The target was lachrymatory factor synthase from the Asteroideae, and the sequence used may be just one domain of the protein. The starting design, a 63-residue minibinder of two helices joined by a loop, lay mainly along a helix near the target's N-terminus.

Target: MLSITKTASLKFDFTSILFHIYMSQKANKDSKWEGKSSIEVKSVSAEQIWGLLEDFCSFHKWVPGLDSEKCGYVEGAYGEPGLIRLSVFTQQSSSTLANNDTDTKWCNEKLLSMDRTQRTLSYKITENNLGFRSYVGNMKVMDIDGGCKIEWWFVADPVEGIMRLEDLRGFLESNVKALAEGMRNLVIQPAH

Starting binder: GLEEEIDILQGQILSLLIQLNANRNDRTMDPRAKRAEREELESQINALFPRLYAVEAAWIAQQ

All structures and effects on binding were computed, and none was measured.

At the outset, the binder's Ile13, Leu14, Leu17, Leu20, Ile45 and Phe49 covered a hydrophobic patch around target Leu18 and Tyr22. Binder Glu3 and Asp7 formed salt bridges with target Lys11, while Gln10 and Glu56 hydrogen-bonded to target Thr15. Each variant was built on, and compared with, the best design so far, called the template.

R27E+N46D was predicted to bind better and became the template. In the binder's loop, Arg27 had only grazed target Arg164 and Glu166. The pose shifted, and Glu27 hydrogen-bonded to target Ser134, rested against Val136 and Val155, and made a backbone hydrogen bond with Asn138. Binder Thr28 and Met29 gained backbone hydrogen bonds with target Trp153. On the second helix, Asp46 bonded to target Tyr22 as asparagine had. The newly anchored loop was a plausible source of the gain, although neither mutation was tested alone.

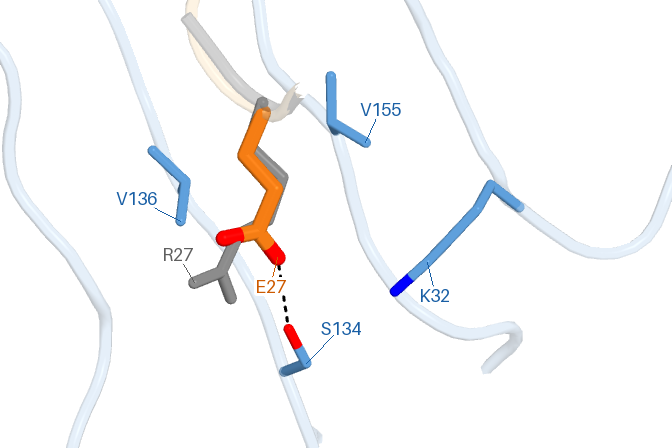
R27E with the old binder laid onto the new pose, showing the old side chain in gray, the new one in orange, and target Lys32, Ser134, Val136 and Val155 in blue. Throughout, dashed lines are the polar contacts of just the one model drawn; some don't hold up in repeat predictions, and the text doesn't count them.

Predicted binding was far worse with M29Y+Y53Q. Tyr29 lost the loop's backbone bond with target Trp153, and Gln53, on the second helix, gave up tyrosine's contact with target Thr15. Binder Glu27 also lost its hydrogen bonds. A new salt bridge between binder Glu42 and target Lys29 evidently did not compensate.

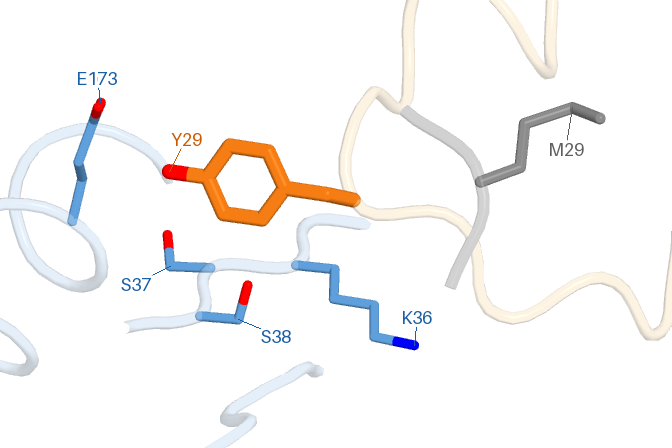
M29Y near target Lys36, Ser37, Ser38 and Glu173, with the old binder laid onto the new pose.

R24M+M29Y was also predicted to bind worse. At the end of the first helix, Met24 traded arginine's hydrogen bond to target Ser31 for contacts with Gln25, Asn28 and Lys29. Tyr29 merely brushed target Trp153. Both variants carrying Tyr29 had lost the backbone bond there, suggesting that the bulky ring suited the loop poorly.

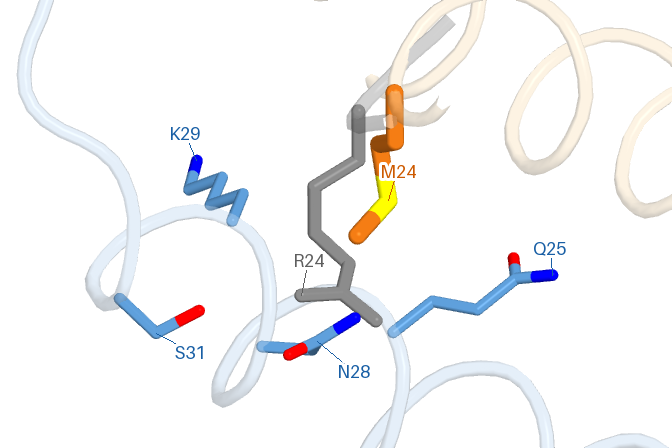
R24M beside target Gln25, Asn28, Lys29 and Ser31.

The single mutation R24H gave better predicted binding and was carried forward. Histidine hydrogen-bonded to target Ser31 just as arginine had, so the contacts did not explain the gain. Possibly a compact, mostly neutral ring was easier to accommodate than a positive charge near target Lys29 and Lys32.

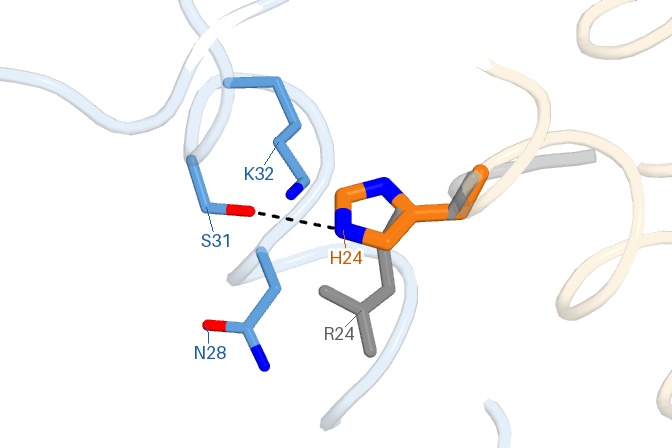
R24H beside target Asn28, Ser31 and Lys32.

H24T+D46K was predicted to bind far worse. The variant could not be placed reliably on the target, leaving its contacts unknown. Threonine may have been too short to reach target Ser31 as histidine had, while lysine replaced a hydrogen-bond partner of target Tyr22 and may have been repelled by nearby Lys26.

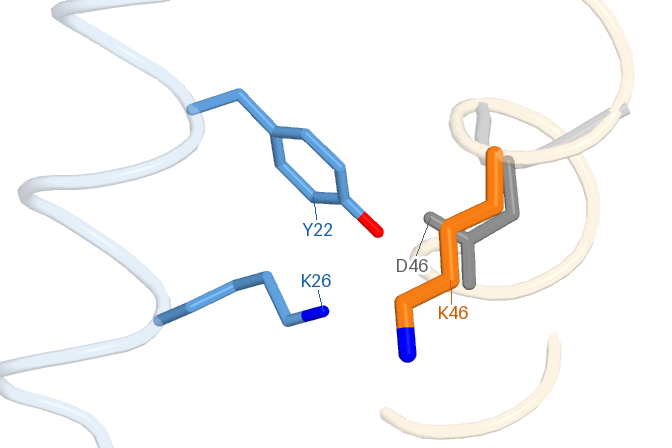
D46K near target Tyr22 and Lys26, with the variant laid onto the earlier design's pose.

H24Q+E56D left predicted binding about the same, and the template was retained. Gln24 kept the bond to target Ser31, added one to the backbone of Asn28 and touched Lys29. On the second helix, the shorter Asp56 still hydrogen-bonded to target Thr15 but no longer lay snugly against it or Phe12. The changes may have offset each other, or both may have mattered little.

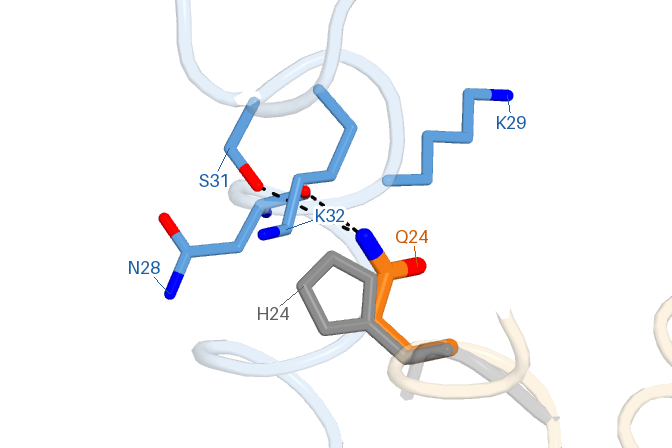
H24Q among target Asn28, Lys29, Ser31 and Lys32.

With D26N+Y53F, the design was predicted to bind better, and both mutations entered the template. Loop residue 26 only skimmed target Val155, whether as aspartate or asparagine. Phe53 kept tyrosine's contact with target Thr15 and also met Phe19. Dropping the hydroxyl may have suited this largely nonpolar surface, though removing a charge from the loop could also have contributed.

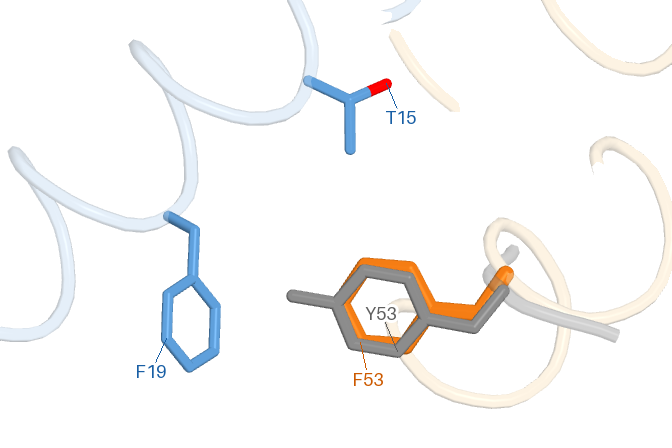
Y53F beside target Thr15 and Phe19.

W59F made little difference to predicted binding and was not adopted. Near the binder's C-terminus, tryptophan had spanned target Thr7, Ala8 and Lys11, whereas phenylalanine reached only Ala8. The larger ring's extra contacts therefore seemed to add little.

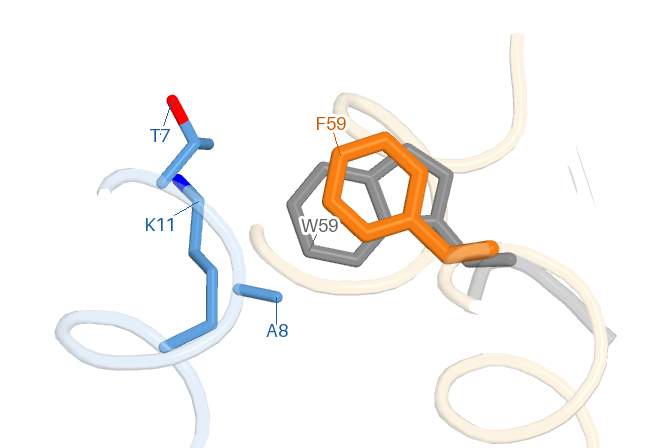
W59F beside target Thr7, Ala8 and Lys11.

T28N+D46Y was predicted to bind far worse. Asn28 lost the backbone bond with target Trp153, and Tyr46 lost aspartate's hold on target Tyr22. The pose shifted, and binder His24 and Glu27 no longer bonded to their target serines. Either a reshaped loop or a large ring in place of the small aspartate could have displaced the binder.

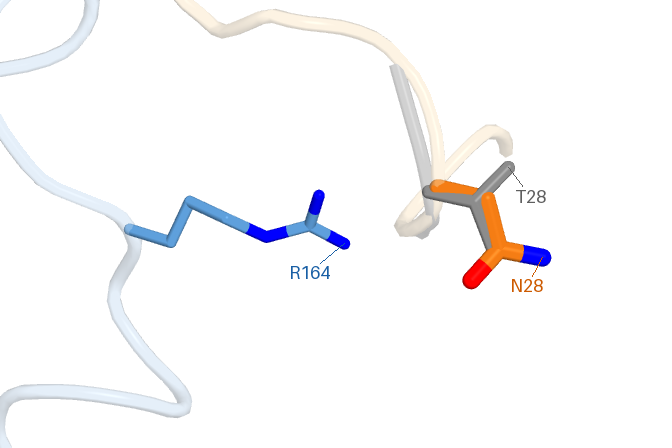
T28N near target Arg164, with the old binder laid onto the new pose.

For Q10I+E27K, the prediction was again far worse binding. On the first helix, Gln10 had hydrogen-bonded to target Thr15 and the backbone of Lys11. Isoleucine's side chain could form neither bond and touched only target Phe14. Lys27 stayed against the target valines but lost the Ser134 bond and brought a positive charge close to target Lys32. Binder Ile13 and Leu17 also lost contacts, although Asp46 gained a salt bridge with target Lys26. Either mutation could have done the damage.

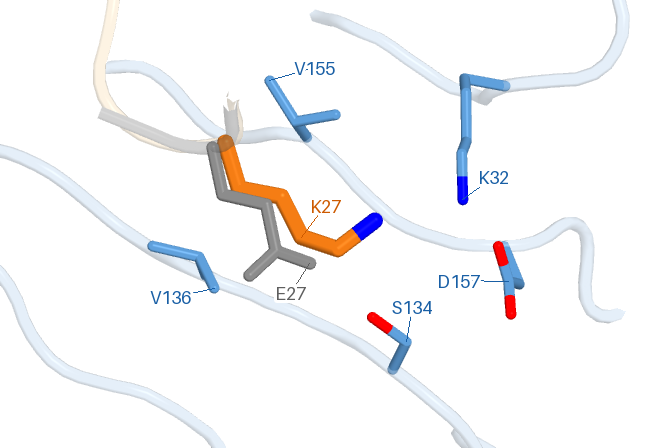
E27K among target Lys32, Ser134, Val136, Val155 and Asp157.

P50A was predicted to bind about as well as the template, which stayed in place. Alanine generally suits a helix better than proline, but neither residue made lasting contact with the target from this point on the second helix.

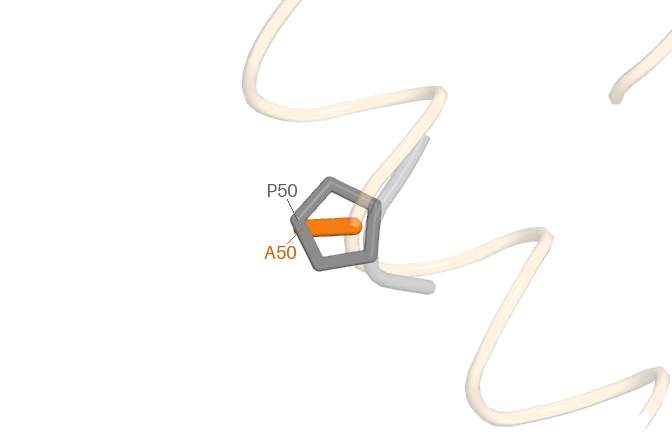
P50A, with no target residue close enough to be drawn.

N21Q+E27W led to far worse predicted binding. On the first helix, Gln21 turned a glancing contact with target Gln25 into a hydrogen bond. Trp27 spread across target Lys32, Ser134, Val136, Val155 and Ala156, but glutamate's bond to Ser134 disappeared, as did the bond from binder His24 to target Ser31. Covering more surface was apparently no substitute for these polar links.

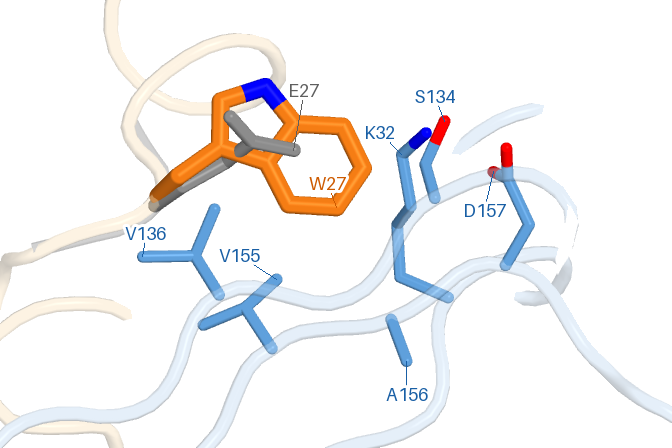
E27W among target Lys32, Ser134, Val136, Val155, Ala156 and Asp157.

Predicted binding was essentially unchanged by L20I+E27N, so neither mutation was kept. Ile20, on the first helix, met target Tyr22 and Gln25 as leucine had. Asn27 retained the contacts with the target valines and Asn138 but lost the Ser134 bond. That bond was thus not indispensable, although new contacts from binder His24, Arg38 and Glu42 may have made up for it.

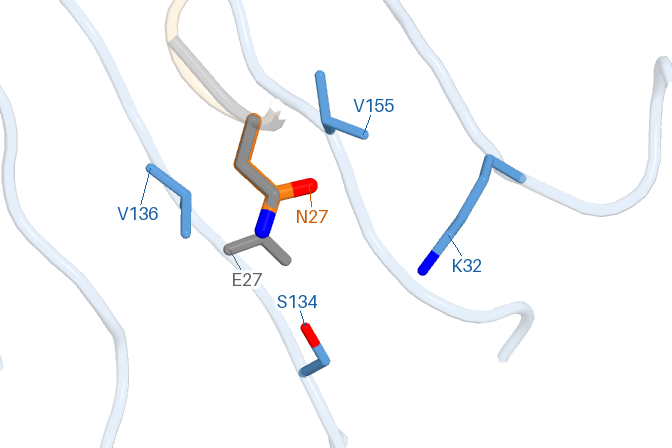
E27N beside target Lys32, Ser134, Val136 and Val155.

I13F+P31W was predicted to bind far worse. On the first helix, Phe13 extended isoleucine's contact with target Leu18 to Phe19 and Tyr22. However, binder Gln10 and Phe49 lost contact with target Leu18, and binder Asp46 no longer rested against Tyr22, suggesting crowding. At the start of the second helix, Trp31 touched target Lys36 and Trp153 as proline had, but losing proline's rigidity may also have been costly.

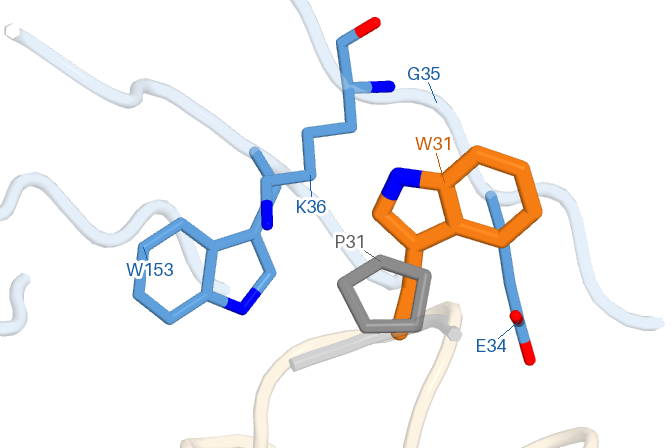
P31W beside target Glu34, Gly35, Lys36 and Trp153.

Far worse binding was also predicted for E27H+L52I. Ile52, on the second helix, preserved leucine's contact with target Thr15. His27 kept the contacts with the target valines and Asn138 but lost the Ser134 bond, and binder His24 lost its bond to target Ser31. The same double loss had accompanied Trp27, hinting that a ring here unsettled the neighboring contacts, though a cost from Ile52 could not be excluded.

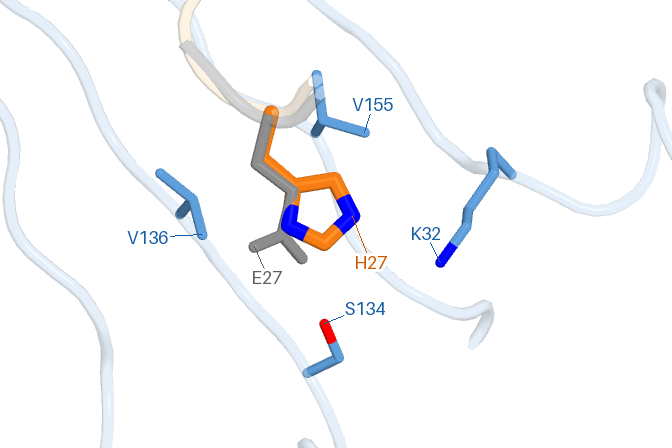
E27H beside target Lys32, Ser134, Val136 and Val155.

The best design overall carried R24H+D26N+R27E+N46D+Y53F. It was predicted to bind far better than the starting binder, and its interface was modelled with confidence.

Final binder: GLEEEIDILQGQILSLLIQLNANHNNETMDPRAKRAEREELESQIDALFPRLFAVEAAWIAQQ

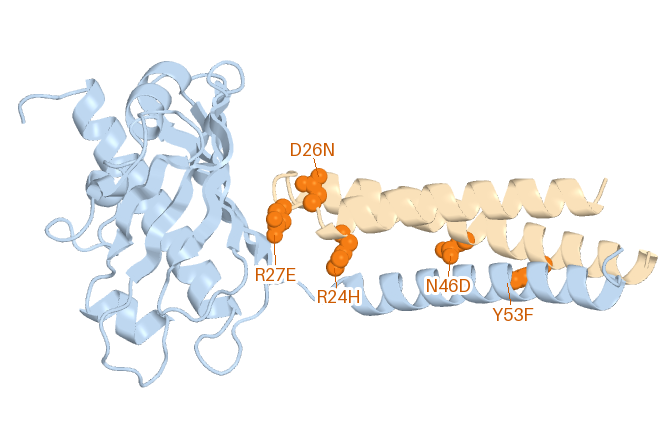
The final complex, with the target in pale blue, the binder in pale orange and the side chains that differ from the start as orange spheres.

Against this target, the predictions favored a binder that held both the N-terminal helix and the neighboring strands. Along that helix, they favored aliphatic side chains at binder positions 13, 14, 17 and 20 and phenylalanines at 49 and 53, covering target Leu18, Phe19 and Tyr22. Polar residues framed this patch: Glu3 and Asp7 for target Lys11, Gln10 and an acid at 56 for target Thr15, and a small hydrogen-bonding residue at 46 for target Tyr22. Toward the strands, they favored histidine, or perhaps glutamine, at 24 for target Ser31, glutamate or perhaps asparagine at 27, and Thr28 and Met29 making backbone bonds with target Trp153. Binder positions 50 and 59 tolerated the mutations tried. The changes to avoid, all inferred from paired mutations, were lysine or a ring at 27 or 46, bulky aromatics at 13, 29 or 31, and substitutions that gave up the contacts at 10, 24, 28 or 53.